# A two-helix minibinder against an Aureimonas Hpt domain

The target is an Hpt (histidine phosphotransfer) domain-containing protein from Aureimonas, and the sequence shown may be just one domain of it. The site is a mostly helical surface, with a hydrophobic middle bordered by polar and charged side chains.

Target sequence: MTRSATALKMSATKPVMPSEPRPSRTRPVDLVFLSQKTGGDRQIERDVLALLRSQVALIIQRAPHATRDEVRQMACAIRGAGRHVGAFAVADSAAELARADEAGYRTAYAAFMDELVTTADFLRSLD

The starting binder has 65 residues, forming two helices joined by an acidic loop.

Starting sequence: MRRRIREFVEDLISQARELLRQNENNDDDDDDEDDEDDVDIMFLMDRFKKMIDRLADKLILEKEQ

Backbone model:
Amino acid sequence: MTRSATALKMSATKPVMPSEPRPSRTRPVDLVFLSQKTGGDRQIERDVLALLRSQVALIIQRAPHATRDEVRQMACAIRGAGRHVGAFAVADSAAELARADEAGYRTAYAAFMDELVTTADFLRSLD
Amino acid sequence: MRRRIREFVEDLISQARELLRQNENNDDDDDDEDDEDDVDIMFLMDRFKKMIDRLADKLILEKEQ
Repeated sequence: MTRSATALKMSATKPVMPSEPRPSRTRPVDLVFLSQKTGGDRQIERDVLALLRSQVALIIQRAPHATRDEVRQMACAIRGAGRHVGAFAVADSAAELARADEAGYRTAYAAFMDELVTTADFLRSLD
Repeated sequence: MRRRIREFVEDLISQARELLRQNENNDDDDDDEDDEDDVDIMFLMDRFKKMIDRLADKLILEKEQ
């Protein structure tokens, strides 16, 4: 009975099964873009990625307990951070959520949370 | 190149601090009714703040204080 009630989708897409593991979404963070920003400095890259991981983890934990206004504010913040470091998929989903009307909010929120989890899993896999 | 990297890191810290501020003050309006989830959030907030401070300290060391 210790089943997690907020169990996020556990990678239902099974990404590494066919001959091409991830053709449409190569990476949640564009590491070439980030390397250009840091001049190839690996210590700075690790620190930046660790910071992004902390930001994403905070939003994942906070958003289910936050008001819609608070979620929109967090989305705006991570949109800026994502564009800054090359996390463009989560930045795009954050922009969609920030501009969503009440009718579109739930769909945009679900996409945003899914992208946050995908990005967090990617960052965890870089350890 | 170092000046560009310094500005990149400074901007990133500024964005991270904005997110931290948004989440530090949101409890003023709402009552804290959830005891268990508050502990997890406080732990994440503390670690996030320490990450920001660690990166900011690296900038200070490079700036020839």

All structures and binding effects here, however plausible, are predictions rather than measurements. Each round mutates the parent, meaning the best design so far, and is compared with it. Mutations always refer to the binder.

## Helix 1 and neighbouring positions

Round 1 makes p.Gln15Phe in helix 1, where the glutamine rests against target His84. Here the mutation raises predicted binding, and it is carried forward. Phe15 keeps His84 and also covers target Gly80 and Ala81, while binder Phe8 gains target Val85. Such small target residues probably leave a shallow surface that a flat ring can cover.

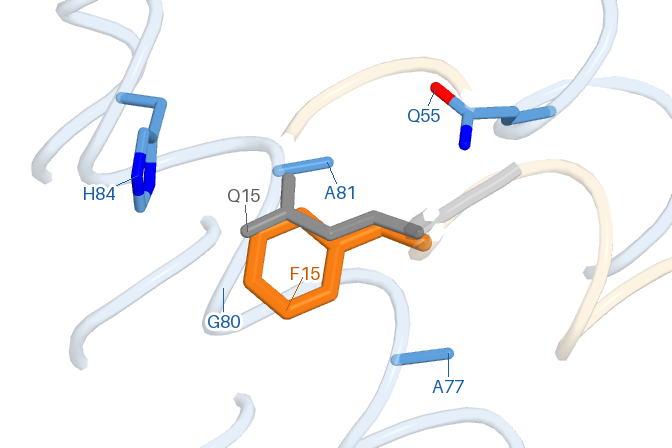
Close-up of p.Gln15Phe near target Gly80, Ala81 and His84, with the old side chain gray, the new one orange and target residues blue. These views use one predicted model apiece and draw its polar contacts as dashes; the text follows the consensus of the predictions, so the two can differ.

Round 2 combines p.Gln22Leu, p.Asp37Val and p.Lys58His. Gln22 lies against target Gln73 and Met74 and hydrogen-bonds to their backbone, Asp37 grazes target Gln61 and His65, and Lys58 forms a salt bridge with target Asp47. The variant is predicted to bind far more tightly and becomes the parent. Leu22 keeps the same neighbours, Val37 makes no lasting contact, and His58 hydrogen-bonds to Asp47 while reaching target Gln43 and Ile44. Binder Leu55 also gains target Val48. Better packing may explain the gain, but no mutation can take the credit alone.

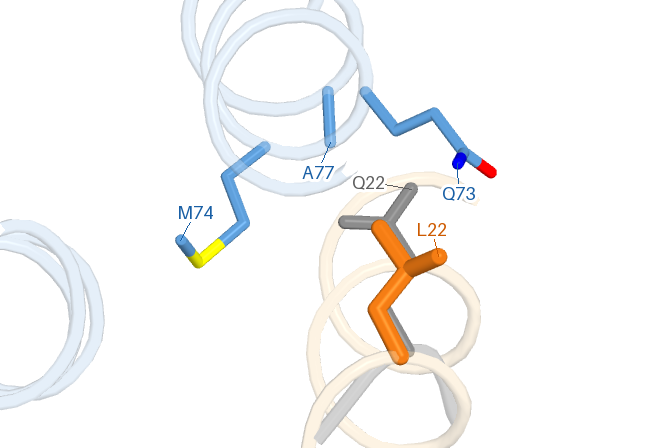
Close-up of p.Gln22Leu with target Gln73, Met74 and Ala77.

Round 3 brings p.Phe8Glu, p.Leu22His and p.Arg47His. Phe8 nestles among target Leu34, Lys37, Thr38, His84 and Val85, Leu22 meets Gln73 and Met74, and Arg47 brushes target Ser54. In this binder, the set sharply reduces predicted binding and is discarded. No reliable bound arrangement emerges. A charge in Phe8's largely nonpolar niche is a plausible cause, though it is not tested alone.

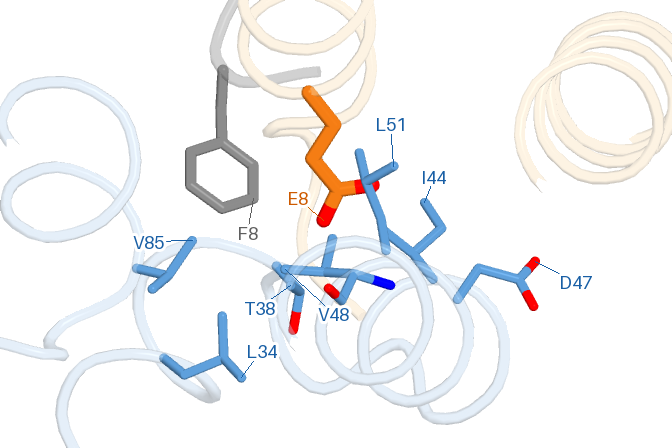
Close-up of p.Phe8Glu, overlaid on the parent's pose, near target Leu34, Thr38 and Val85.

Round 4 tries p.Phe15Asn, p.Leu19Phe and p.Ile41Phe. Phe15 covers target Gly80, Ala81 and His84; Leu19 touches target Gln55, Leu58, Ile59 and Met74; and Ile41 meets target Gln61 and Arg62. Here predicted binding holds about steady, so the parent stays. Asn15 and binder Leu22 lose their contacts, while Phe19 adds target Ala77 and Phe41 trades Gln61 for Leu58. The new rings may offset those losses.

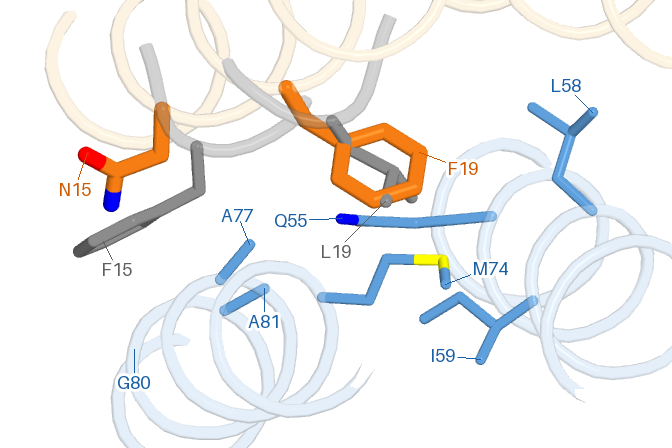
Close-up of p.Leu19Phe and p.Phe15Asn with target Leu58, Met74, Ala77 and Ala81.

## Helix 2 and the connecting loop

Round 5 makes p.Met51Ile, replacing a side chain that lies on target Ala50 and Leu51. The variant is predicted to be looser than the parent and is set aside. Ile51 touches the same residues, while binder Leu55 moves from target Val48 to Leu51. The contacts offer little explanation, although branching close to the backbone may fit less well than a flexible chain.

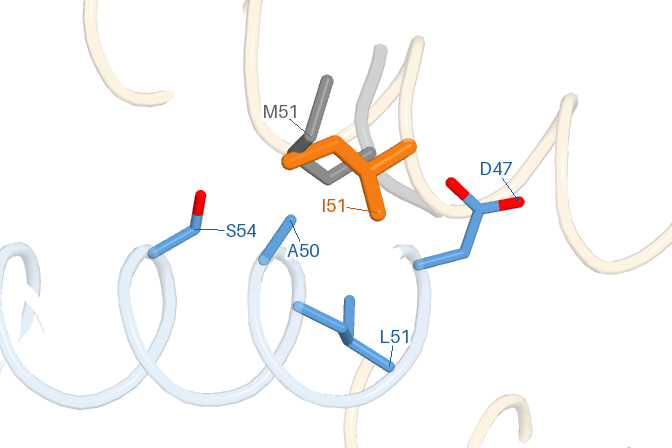
Close-up of p.Met51Ile with target Ala50 and Leu51.

Round 6 tests p.Arg54Leu, where the arginine lies against target Asp47 and forms a salt bridge with it. In this binder, the mutation greatly reduces predicted binding and is not kept. Leu54 hardly reaches Asp47, and binder Leu55 loses touch with it too. The likely cost is the loss of a positive partner for that carboxylate.

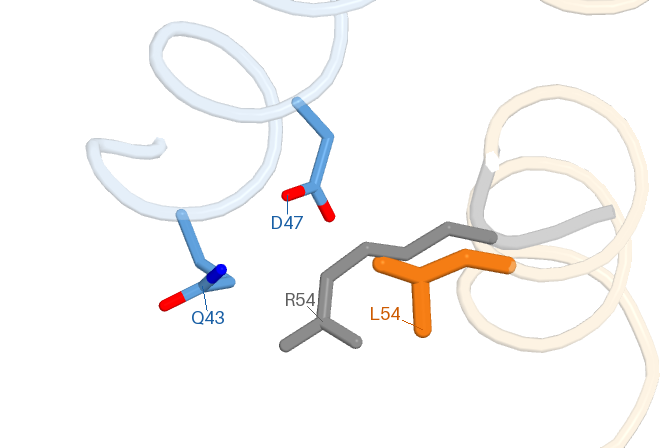
Close-up of p.Arg54Leu with target Gln43 and Asp47.

Round 7 makes p.Asn26Gln at a loop position with no stable target contact. Here the mutation leaves predicted binding about level, and the parent stands. Gln26 also stays clear of the target, which probably explains the indifference, although binder Leu19 loses target Leu58.

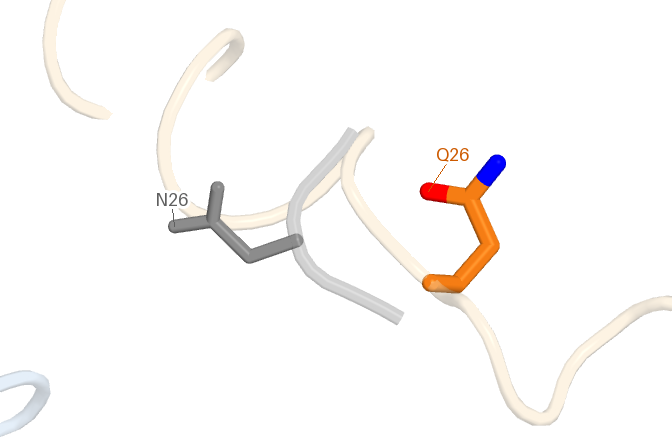
Close-up of p.Asn26Gln, with the parent overlaid on the new pose and no target residue near enough to draw.

## The middle of helix 1 and the edge of helix 2

Round 8 joins p.Phe15Tyr, p.Asp40Ser and p.Arg47Gln. Phe15 covers target Gly80, Ala81 and His84, while Asp40 and Arg47 only skim target Gln61 and Ser54, respectively. Predicted binding is far looser than the parent's, and the variant is dropped. It has no dependable pose. The added hydroxyl may lack room, or the helix 2 residues may matter more than their light contacts suggest.

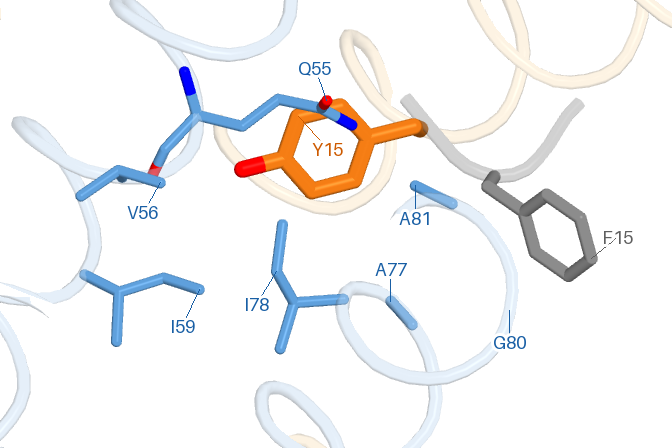
Close-up of p.Phe15Tyr, overlaid on the parent's pose, near target Ala77, Ile78, Gly80 and Ala81.

Round 9 combines p.Glu18Lys, p.Leu19Phe and p.Ile41Met. Glu18 touches target Ala77, Leu19 sits among Gln55, Leu58, Ile59 and Met74, and Ile41 meets Gln61 and Arg62. In this binder, the trio barely alters predicted binding, so the parent is retained. Lys18 makes no steady contact, Phe19 again adds Ala77, and Met41 adds target Leu58, while binder Asp11 loses its hydrogen bond to target His84. Positions 19 and 41 appear to accept other hydrophobic shapes.

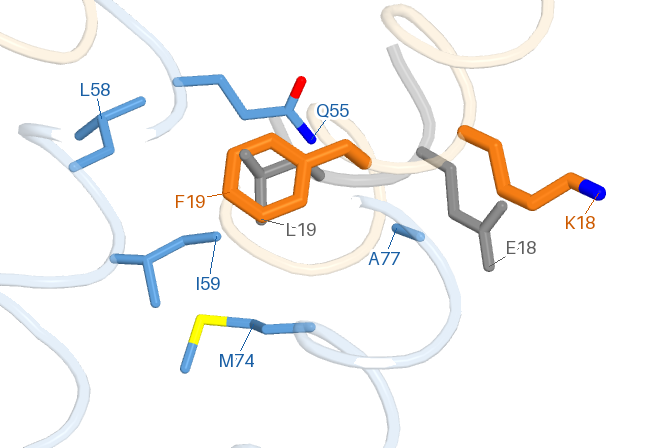
Close-up of p.Leu19Phe and p.Glu18Lys with target Leu58, Ile59, Met74 and Ala77.

Round 10 makes p.Leu12Glu, where the leucine is tucked against target Val48, His84 and Val85. Here the mutation lowers predicted binding steeply and is rejected. The binder no longer settles into a trustworthy pose. Burying a carboxylate beside valines would strip away its water and offer little in return, which probably explains the loss.

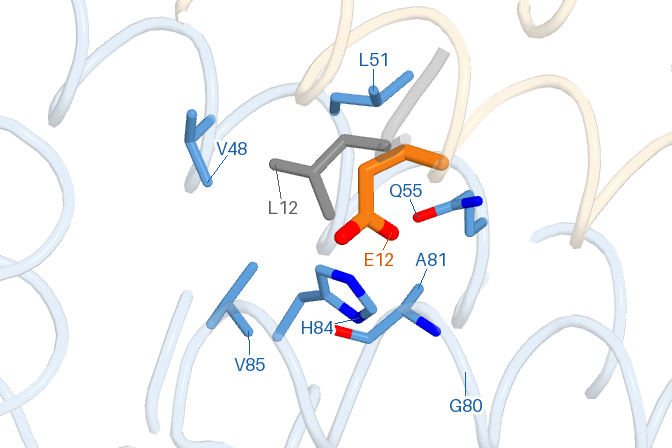
Close-up of p.Leu12Glu, overlaid on the parent's pose, with target Val48, Leu51, His84 and Val85.

## Around target Asp47, and back to the loop

Round 11 brings p.Glu18Ile, p.Met51Ala and p.Arg54Met. The original residues contact target Ala77, target Ala50 and Leu51, and target Asp47, respectively. The variant is expected to bind much more loosely than the parent, which remains. No convincing pose is found. Removing the charge at position 54 echoes round 6, though the other mutations may contribute.

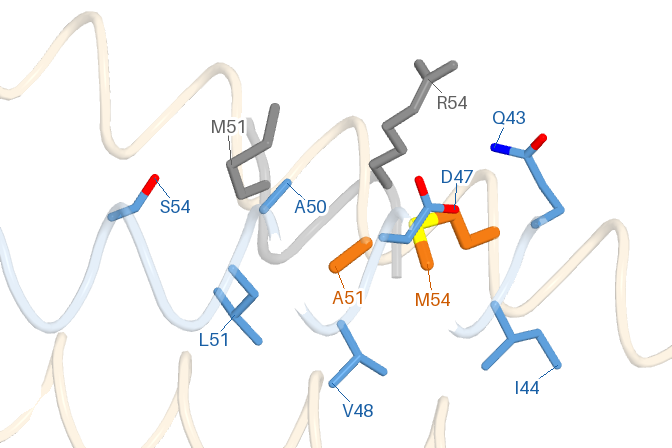
Close-up of p.Met51Ala and p.Arg54Met, overlaid on the parent's pose, with target Asp47, Ala50 and Leu51.

Round 12 tries p.Phe15Ile, p.Met51Glu and p.Arg54Lys. Phe15 covers target Gly80, Ala81 and His84, Met51 lies on Ala50 and Leu51, and Arg54 pairs with Asp47. In this binder, the set leaves predicted binding essentially unchanged and is not adopted. Ile15 exchanges His84 for Ala77, Glu51 keeps methionine's contacts, and Lys54 touches Asp47 without a salt bridge. Binder Asp27 gains one with target Arg62. A positive charge near Asp47 may suffice, and position 51 may care more about an unbranched stem than about hydrophobicity.

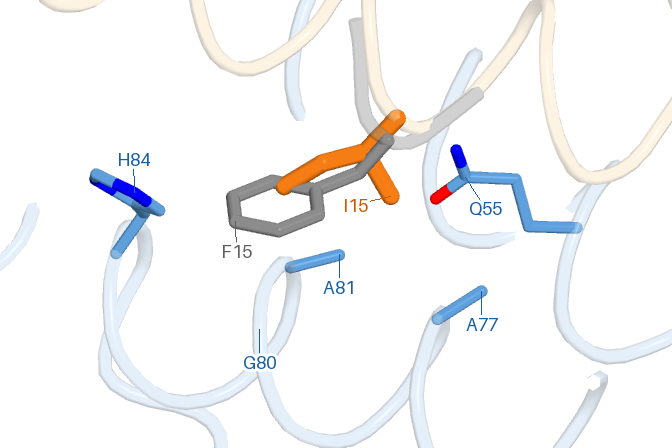
Close-up of p.Phe15Ile with target Ala77, Gly80, Ala81 and His84.

Round 13 makes p.Asp30Glu, at a loop residue that has no persistent contact with the target. Here predicted binding stays about the same, as does the parent. Glu30 is equally detached, and a slightly longer acid away from the interface probably changes little.

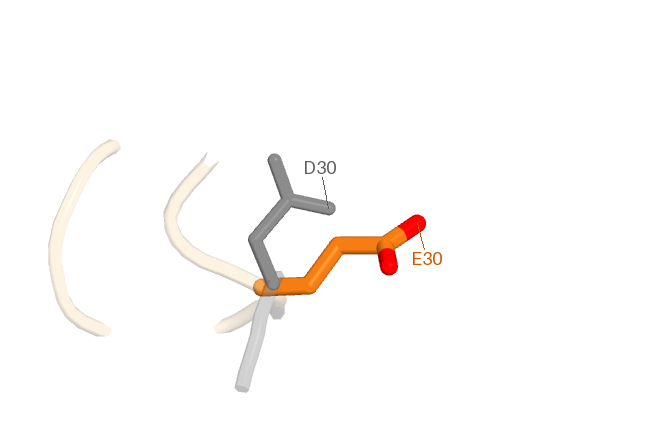
Close-up of p.Asp30Glu, with no target residue close enough to draw.

## Across both helices

Round 14 combines p.Ala16Phe, p.Leu44Ala and p.Arg47Tyr. Ala16 faces target Leu51, Leu44 rests on target Ala57, Leu58 and Gln61, and Arg47 grazes Ser54. The variant is predicted to be far looser than the parent and goes no further. Its pose cannot be placed reliably. A ring at 16 could crowd the interface and alanine at 44 could leave a gap, but these effects cannot be separated.

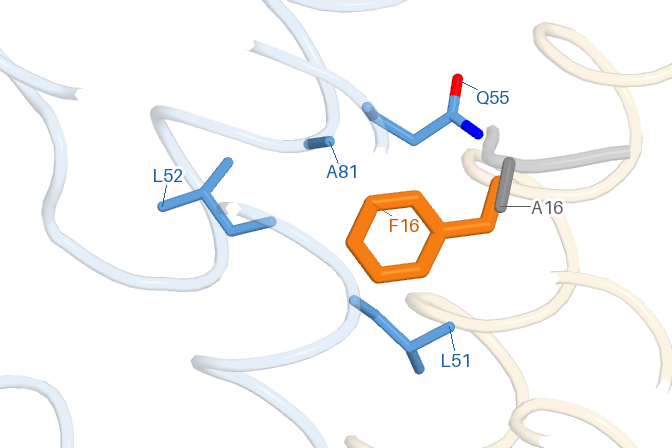
Close-up of p.Ala16Phe with target Leu51, Leu52, Gln55 and Ala81.

Round 15 brings p.Glu18Asp, p.Asn23Leu and p.Leu55Ala. Glu18 touches target Ala77, Asn23 meets target Leu58 and Arg62 and hydrogen-bonds to the arginine, and Leu55 lies on target Asp47 and Val48. In this binder, the set strongly reduces predicted binding, so the parent holds. Asp18 and Ala55 lose their contacts, and Leu23 adds target Met74 but gives up the hydrogen bond. The pose shifts, taking binder Ile41 from target Gln61 and Arg62 to Ser54. Losing anchors at both ends may let the binder slide.

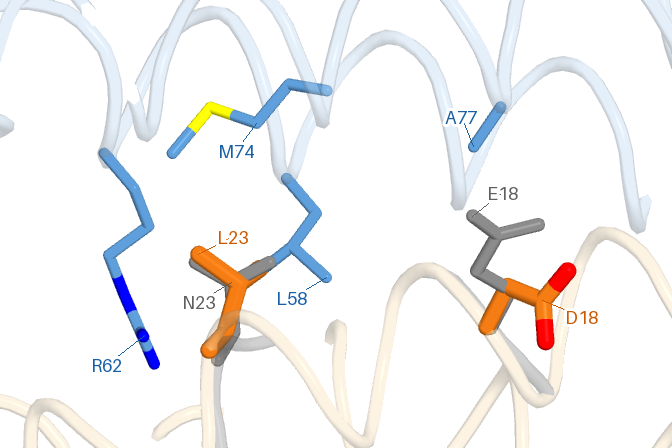
Close-up of p.Asn23Leu and p.Glu18Asp with target Leu58, Arg62, Met74 and Ala77.

Round 16 tests p.Phe8His, p.Leu22Phe and p.Phe48Tyr. Phe8 fills its niche by target Leu34 and Val85, Leu22 meets Gln73 and Met74, and Phe48 spans target Leu51, Ser54, Gln55 and Leu58. Here the mutations lower predicted binding substantially and are abandoned. His8 hydrogen-bonds to the His84 backbone but loses Leu34, Thr38 and Val85. Phe22 loses Met74, while Tyr48 keeps its neighbours and hydrogen-bonds to Gln55. The new bonds apparently do not repay the lost nonpolar packing.

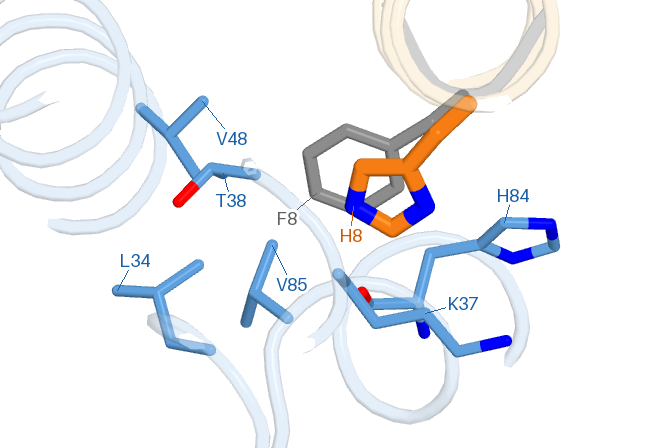
Close-up of p.Phe8His with target Leu34, Lys37, Thr38, His84 and Val85.

Round 17 joins p.Leu19Gln, p.Asp40Thr and p.Arg47Leu. Leu19 sits among target Gln55, Leu58, Ile59 and Met74, while Asp40 and Arg47 skim Gln61 and Ser54. The variant is predicted to be much looser than the parent and is not kept. No credible pose results. An amide in this hydrophobic patch is a likely burden, but every variant that replaces binder Arg47 also fares badly, so blame remains uncertain.

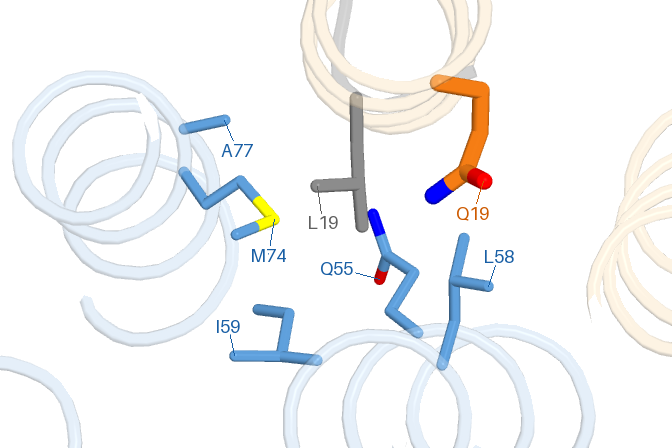
Close-up of p.Leu19Gln, overlaid on the parent's pose, with target Gln55, Leu58, Ile59 and Met74.

## The whole interface

The best design comes from round 2 and carries p.Gln15Phe, p.Gln22Leu, p.Asp37Val and p.Lys58His. It has a confidently modelled interface and is predicted to bind far better than the start.

Final sequence: MRRRIREFVEDLISFARELLRLNENNDDDDDDEDDEVDVDIMFLMDRFKKMIDRLADHLILEKEQ

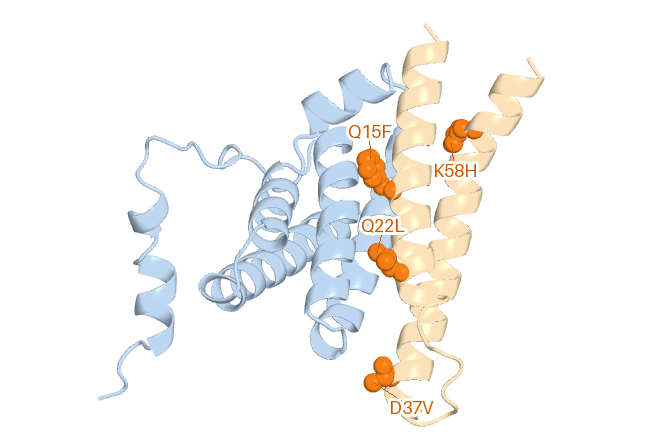
The final complex, with the target pale blue, the binder pale orange and the side chains that differ from the start as orange spheres.

The predictions favor a hydrophobic stripe along binder helix 1: Phe8 by target Leu34 and Val85, Leu12 by Val48, Phe15 over Gly80 and Ala81, and leucine or phenylalanine at 19 by Ile59 and Met74. On helix 2, Leu44 and Phe48 cover target Leu58, and a long unbranched chain seems to suit position 51. At the borders, the predictions favor a positive residue at 54 facing target Asp47. They also support keeping Leu22, Asn23, Val37, Leu55 and His58, although none is tested alone.

The clearest things to avoid are an acid at 12, an uncharged hydrophobe at 54 and isoleucine at 51. Combined mutations also caution against polar residues at 8 or 19, bulk at 16, alanine at 44 or 55, and replacing Arg47. Conservative changes at loop positions 26 and 30 are predicted to make little difference.